Client: What is the target, and how does the starting design sit on it?

Consultant: The target is the phosphocarrier protein HPr, and the binder is an 84-residue miniprotein. All structures and binding outcomes here are computed, not measured.

Client: These are the sequences.

Target: MVEKNITIANPSGLHTRPAKRIVDVARAFASEITFIKEGRDGSAKNLLKLMKLGITLGNTITVRCEGEDESAALESISAALASLSE

Starting binder: SRLRRRVRRIFRRNLGRRVSRRQVRRILRDLLRVVRDEEAKGGGAAVRRLRRRIARVLGNPNPEDLENAMSEAANEVAAYESAQ

Computed backbone of the complex, before any changes:
């Protein structure tokens, strides 16, 4: 299991379009990928759960990856979050 | 369509009962609006509104079964939209 704290820097946070992009990235991996915010969590492979977390600009979340490709998953999710422009 | 059949199967499986063609058409329309970012408010508010609408279509099913069905169906619709 690997994890990392990431502060959300895009203006919209994980609104519909950014969230959908994250889901698309997450689905490429066999690992479980969990976003954790203030004691609530949701799978990064589940669009509606991700949107329900209410992740907005400036929030710090924990990205937790567990599975055979967990390191690659964390790297890819981190890069995808950093590349969000909206 | 193939997407409509998949969504119908998802809801039937999670709810343990049949879902009519009319019900699935309404559900798919609502899911597409959310996936295509056509709601006035996004994020959690859009999800809460979606759940309320689908619950009404289905006669207020078990909340956990509905949540599971919606989560799975939304992912399927999102995957379909990304493949074009």
């Amino acid at each position: 299991m690997v994890e990392k704290n990431i502060t959300i820097a895009n203006p919209s946070g994980l609104h519909t379009r950014p969230a959908k992009r994250i889901v698309d990235v997450a689905r490429a991996f066999a690992s479980e990928i969990t976003f954790i915010k203030e004691g609530r969590d949701g799978s990064a492979k589940n669009l509606l759960k991700l949107m329900k977390l209410g992740i907005t600009l400036g929030n710090t979340i924990t990205v937790r990856c567990e599975g055979e490709d967990e390191s690659a998953a964390l790297e890819s999710i981190s890069a995808a979050l950093a590349s969000l422009s909206e | 369509s193939r997407l409509r059949r998949r969504v119908r199967r998802i809801f039937r499986r999670n709810l343990g009962r049949r879902v009519s063609r009319r019900q699935v058409r309404r559900i798919l329309r609502d899911l597409l609006r959310v996936v295509r970012d056509e709601e006035a408010k996004g994020g959690g508010a859009a999800v809460r509104r979606l759940r309320r609408r689908i619950a009404r279509v289905l006669g207020n099913p078990n909340p956990e079964d509905l949540e599971n069905a919606m989560s799975e169906a939304a992912n399927e619709v999102a995957a379909y939209e990304s493949a074009q």

Consultant: The binder's third and fourth helices make most of the contacts. Its Val47, Leu50, Met70 and Ala74 gather around HPr's Leu48, while its Asp37 and Glu67 form salt bridges with HPr's Arg17 and Lys52, respectively. Mutations go into the best binder so far, the template.

Client: What about phenylalanine in place of Gly42, a loop residue that grazes HPr's His15?

Consultant: Predicted binding is much weaker, and no reliable pose emerges. The loop may need glycine's flexibility or lack room for a ring.

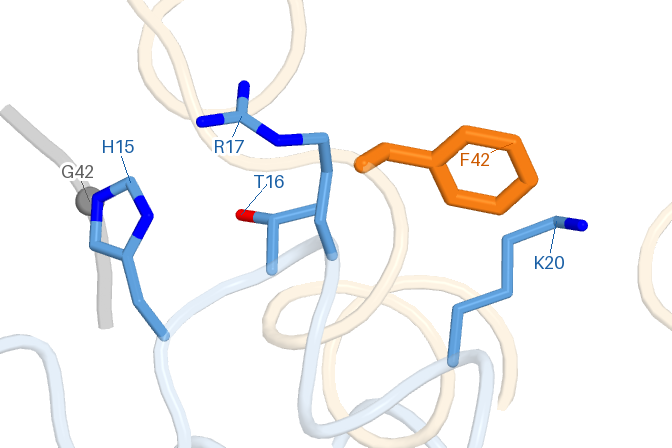
Phe42 (orange) replaces glycine (gray), overlaid on the template's pose near target His15, Thr16 and Arg17 (blue). Throughout, dashed lines are the polar contacts of just the one model drawn; the description keeps to bonds found in a majority of the models.

Client: And asparagine in place of Glu81, which brushes target Lys20 from helix 4?

Consultant: Predicted affinity decreases. Asn81 is just as marginal a contact, so the cost may be losing a negative charge near that lysine.

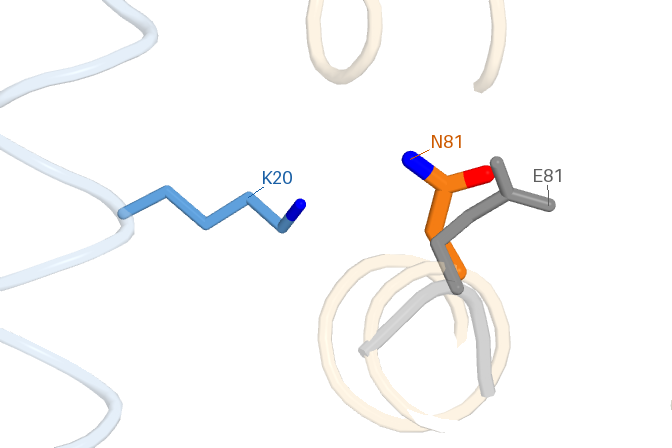
Asn81 replaces glutamate near target Lys20.

Client: Take aspartate in place of Arg51, near HPr's like-charged Lys52, and threonine in place of Ser71, which hydrogen-bonds to HPr's Asn46.

Consultant: The modelled interaction gets weaker. The pose is uncertain, so neither mutation can be singled out.

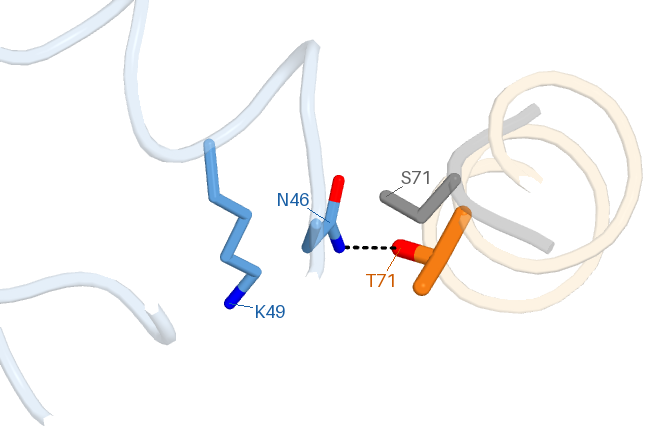
Thr71 replaces serine near target Asn46 and Lys49.

Client: What does glutamate in place of Ser71 do to that Asn46 contact?

Consultant: It is predicted to stabilize the complex, and this design becomes the template. Glu71 keeps the hydrogen bond and lies against target Asn46 and Lys49. A longer, acidic side chain probably suits this lysine-rich patch.

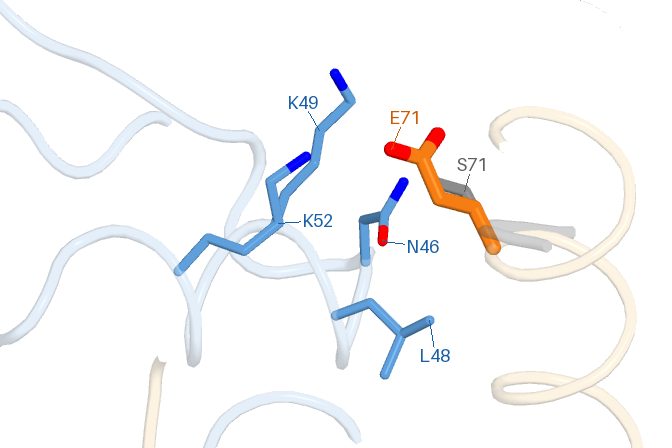
Glu71 replaces serine among target Asn46, Leu48, Lys49 and Lys52.

Client: Suppose we put phenylalanine in place of Val34, on helix 2, just within reach of HPr's Thr16 and Met51.

Consultant: Predicted affinity decreases sharply. With no dependable pose, contacts cannot explain it; the ring may not fit this template's arrangement.

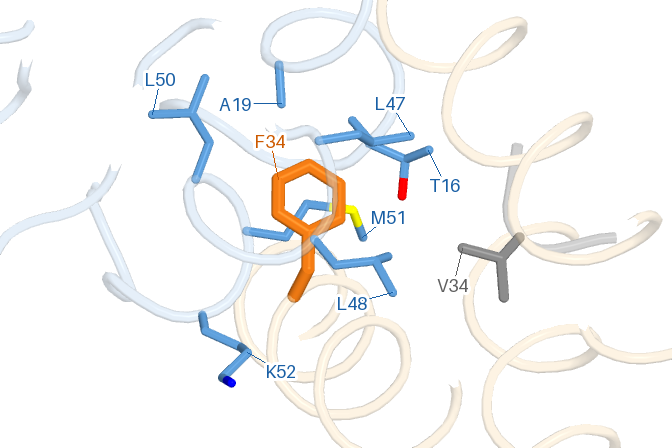
Phe34 replaces valine, overlaid on the template's pose near target Thr16, Leu48 and Met51.

Client: Consider glycine in place of Asp37 and alanine in place of Ser82. The aspartate hydrogen-bonds to target His15 and rests on Thr16 and Arg17; the serine hydrogen-bonds to target Lys20 and Asp24.

Consultant: The pair is predicted to destabilize the complex greatly. Gly37 only skims HPr's Thr16 and Arg17, and Ala82 its Asp24. Losing the hydrogen bonds is the likely cause, though each mutation's share is unknown.

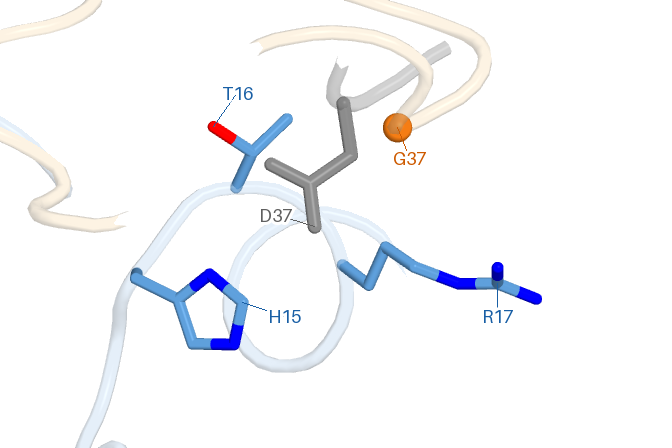
Gly37 replaces aspartate beside target His15, Thr16 and Arg17.

Client: How about asparagine in place of Glu38 and tyrosine in place of Ala79? Neither old residue has a lasting target contact.

Consultant: The modelled interaction gets much weaker. Asn38 meets HPr's His15 and Arg17, while Tyr79 hardly reaches its Lys20. Removing an acid near the arginine may hurt, but this design cannot separate the mutations.

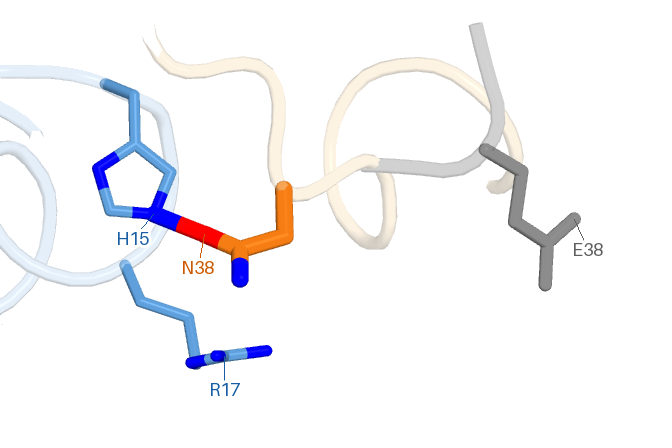
Asn38 replaces glutamate near target His15 and Arg17, with the template overlaid on the new pose.

Client: On helix 3, try isoleucine in place of Gly43 and lysine in place of Val47. The glycine grazes HPr's His15, Thr16 and Met51; the valine nestles against its Leu48, Met51 and Lys52.

Consultant: Predicted binding is far weaker, with no trustworthy pose. Crowding at position 43 or a charge on the hydrophobic patch could each be responsible.

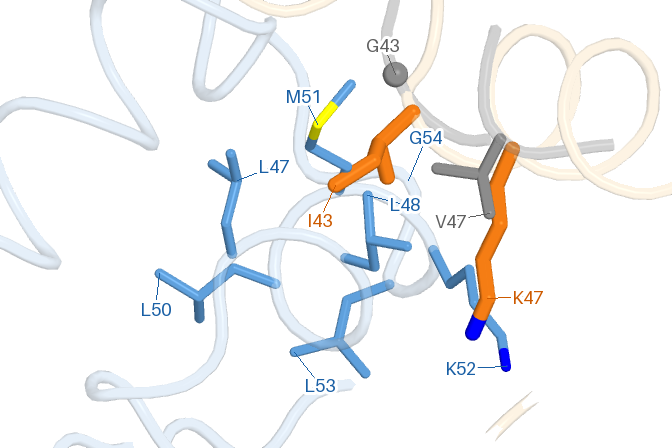
Ile43 and Lys47 replace glycine and valine, overlaid on the template's pose near target Leu48, Met51 and Lys52.

Client: And tryptophan in place of Val35, which leans on target Lys20?

Consultant: Predicted affinity decreases. Trp35 also reaches HPr's Val23 and Leu47, but the binder's Asn75 loses its hydrogen bonds to the target backbone at Lys45 and Leu47, bonding to Arg27 instead. The bulky ring may displace helix 4.

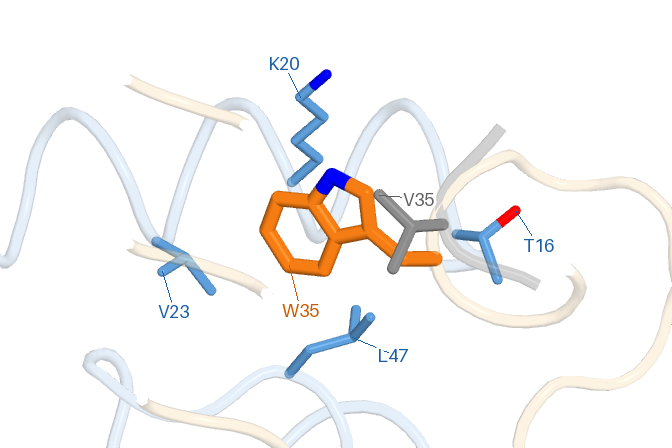
Trp35 replaces valine near target Lys20, Val23 and Leu47.

Client: What of glutamate in place of Gly44, whose backbone hydrogen-bonds to that of HPr's Met51, with tyrosine in place of Ala79, which has no stable contact?

Consultant: The modelled interaction gets much stronger, and both mutations enter the template. Glu44 keeps the backbone bond, forms a salt bridge with target Arg40 and touches Lys52. Tyr79 lies against target Arg27 and hydrogen-bonds to the backbone of Lys45. The binder's Glu71 also pairs with HPr's Lys52. Either mutation, or both, could supply the gain.

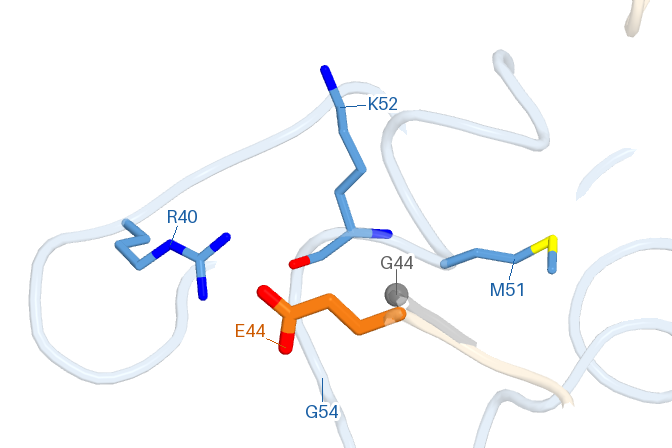
Glu44 replaces glycine near target Arg40, Met51 and Lys52.

Client: What happens with asparagine in place of Glu38 alone? The glutamate still has no steady partner.

Consultant: Predicted binding is much weaker, although Asn38 hydrogen-bonds to target Arg17. The binder's Glu71 loses its backbone bond to HPr's Asn46. Perhaps the loop shifts the binder, or the lost charge mattered from a distance.

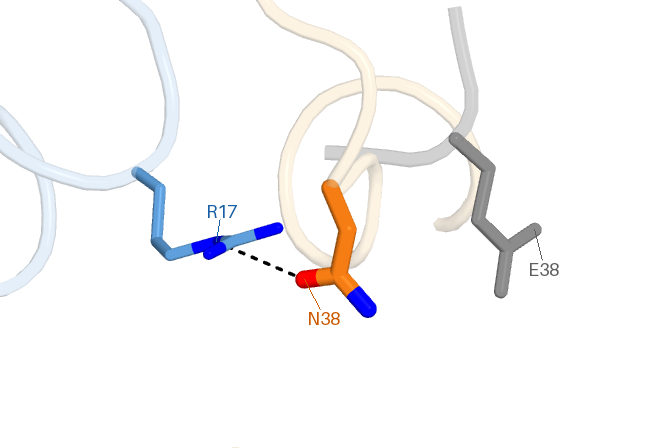
Asn38 replaces glutamate beside target Arg17, with the template overlaid on the new pose.

Client: Now glutamate in place of Arg51, which sits close to HPr's positively charged Lys52?

Consultant: Predicted affinity decreases steeply. Glu51 forms a salt bridge with that lysine, but the binder's Glu71 loses its own, along with its backbone bond to target Asn46. The acids may compete for one partner.

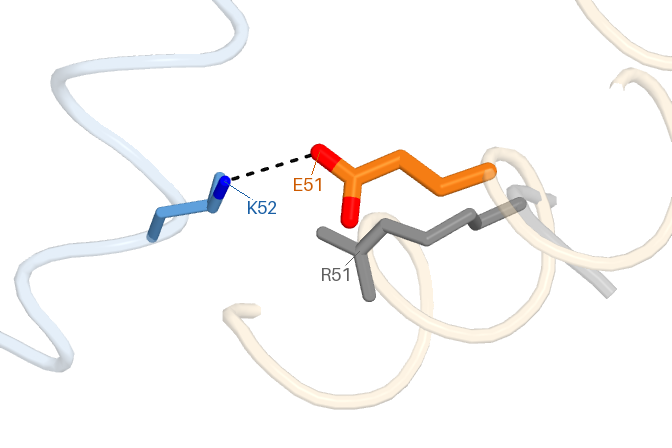
Glu51 replaces arginine beside target Lys52.

Client: Take leucine in place of Ala46, at the edge of target Met51, and valine in place of Ala74, against target Leu48.

Consultant: Together they are predicted to destabilize the complex substantially. Leu46 presses on HPr's Met51, and Val74 on its Leu47 and Leu48, but the binder's Glu44 loses the backbone bond to Met51. Added bulk at either site may wedge the proteins apart.

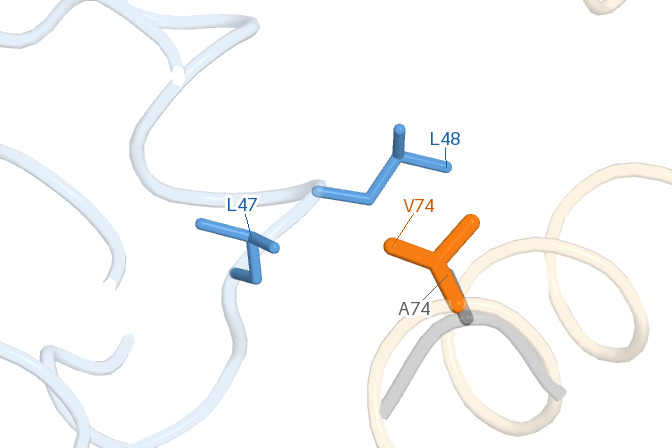
Val74 replaces alanine beside target Leu47 and Leu48.

Client: And alanine in place of Pro63, on helix 4, with no persistent target contact?

Consultant: Predicted binding is essentially unchanged, and the template keeps proline. Ala63 also stays clear of HPr, which probably explains the indifference.

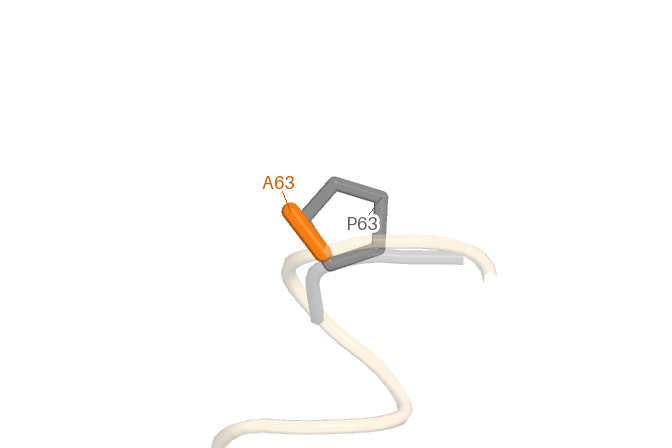
Ala63 replaces proline, with no target residue close enough to draw.

Client: What about glutamate in place of Tyr79, which lies on HPr's Arg27 and hydrogen-bonds to its Lys45 backbone?

Consultant: The modelled interaction gets far weaker. Glu79 makes a salt bridge with the arginine but lacks the bond to Lys45. The ring's broad surface and hydroxyl seem worth more than a charge pair.

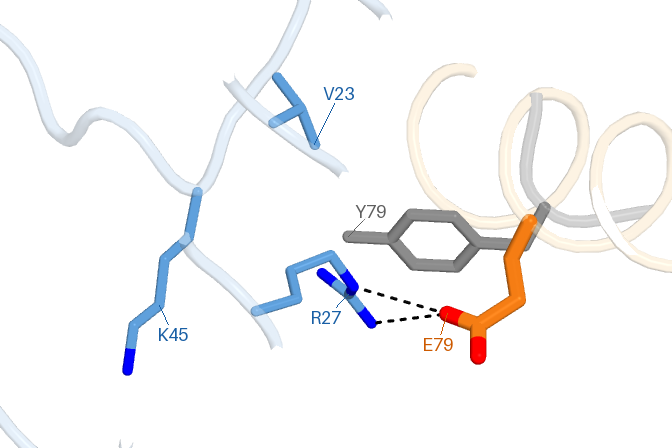
Glu79 replaces tyrosine near target Val23, Arg27 and Lys45.

Client: On this template, what does phenylalanine in place of Val34 do? The valine still just brushes target Thr16 and Met51.

Consultant: Predicted affinity increases, making this the new template. Phe34 settles against HPr's Leu48 and Met51, and the binder's Val47 regains contact with Leu48. This mutation was costly before Glu44 and Tyr79 arrived, so they may hold the binder in a pose that accommodates the ring.

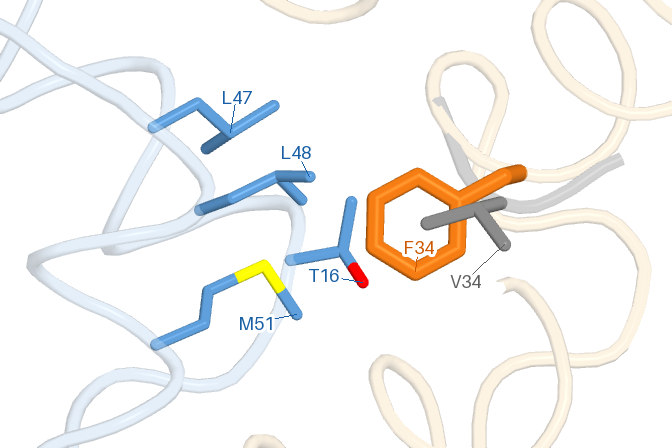
Phe34 replaces valine near target Thr16, Leu48 and Met51.

Client: Consider lysine in place of Glu44 and arginine in place of Glu71. The former touches HPr's Lys52 and bonds to its Met51 backbone; the latter contacts its Asn46 and Lys49 and pairs with Lys52.

Consultant: Predicted binding is far weaker, and the pose is unresolved. Repulsion from the target's lysines is plausible, though the two reversals cannot be judged separately.

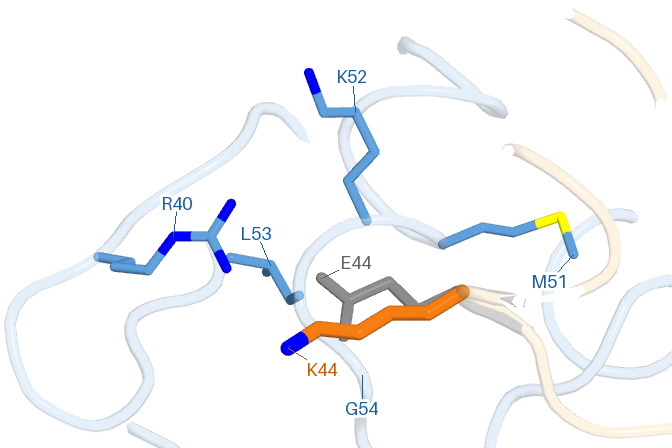
Lys44 replaces glutamate near target Arg40, Met51 and Lys52.

Client: How about tyrosine in place of Phe34, against target Leu48 and Met51, with serine in place of Gly42, which skims target His15?

Consultant: This is predicted to destabilize the complex markedly. Tyr34 adds contact with HPr's Thr16 and Ser42 rests on its His15, but the binder's Val35 and Val47 lose touch with target Lys20 and Leu48, respectively. Either the hydroxyl or a less flexible loop could disturb the fit.

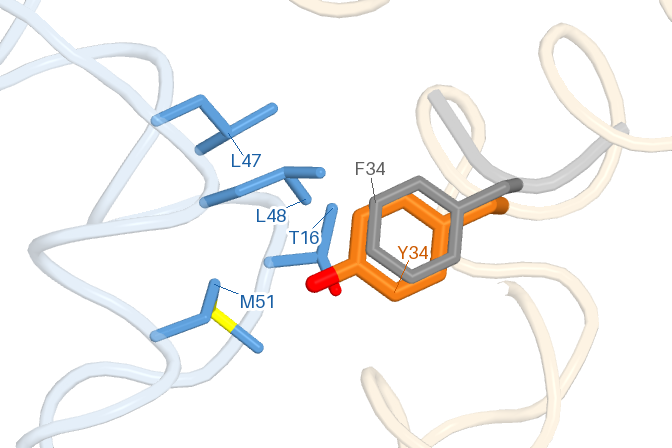
Tyr34 replaces phenylalanine near target Thr16, Leu48 and Met51.

Client: And aspartate in place of Val47, which sits against HPr's Leu48, Met51 and Lys52?

Consultant: Predicted affinity decreases greatly, and no credible pose remains. Burying a charge against leucine and methionine is probably costly, even with a lysine nearby.

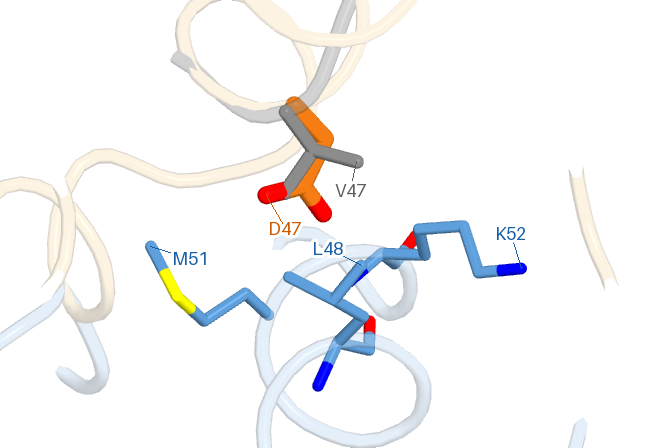
Asp47 replaces valine, overlaid on the template's pose near target Leu48, Met51 and Lys52.

Client: Which design is best overall?

Consultant: The one carrying Phe34, Glu44, Glu71 and Tyr79. Its predicted binding is much stronger than the starting design's, and its interface is modelled with confidence.

Final binder: SRLRRRVRRIFRRNLGRRVSRRQVRRILRDLLRFVRDEEAKGGEAAVRRLRRRIARVLGNPNPEDLENAMEEAANEVAYYESAQ

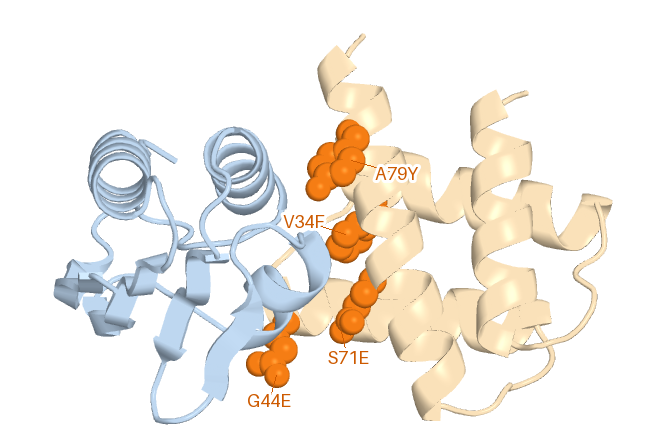
The final complex, with HPr pale blue, the binder pale orange and the mutated side chains as orange spheres.

Client: So what does HPr want from a binder?

Consultant: The predictions favor a snug hydrophobic cover over HPr's Leu48 and Met51, supplied by the binder's Val47, Met70, Ala74 and, once Glu44 and Tyr79 are present, Phe34.

Around it, they favor acids facing the target's basic residues: Asp37 by Arg17, and Glu44, Glu67 and Glu71 by Lys52. The binder's Glu38 and Glu81 are worth keeping despite little direct contact. Its Tyr79 offers a ring for HPr's Arg27 and, like Asn75, bonds to the target backbone, while its Ser82 bonds to HPr's Lys20 and Asp24.

They disfavor charge at binder position 47 and large rings at 35 or 42. Designs with paired mutations also caution against positive charges at 44 and 71 and extra bulk at 46 and 74. New salt bridges at 51 or 79 come with weaker predicted binding, so a contact is best judged by what it displaces.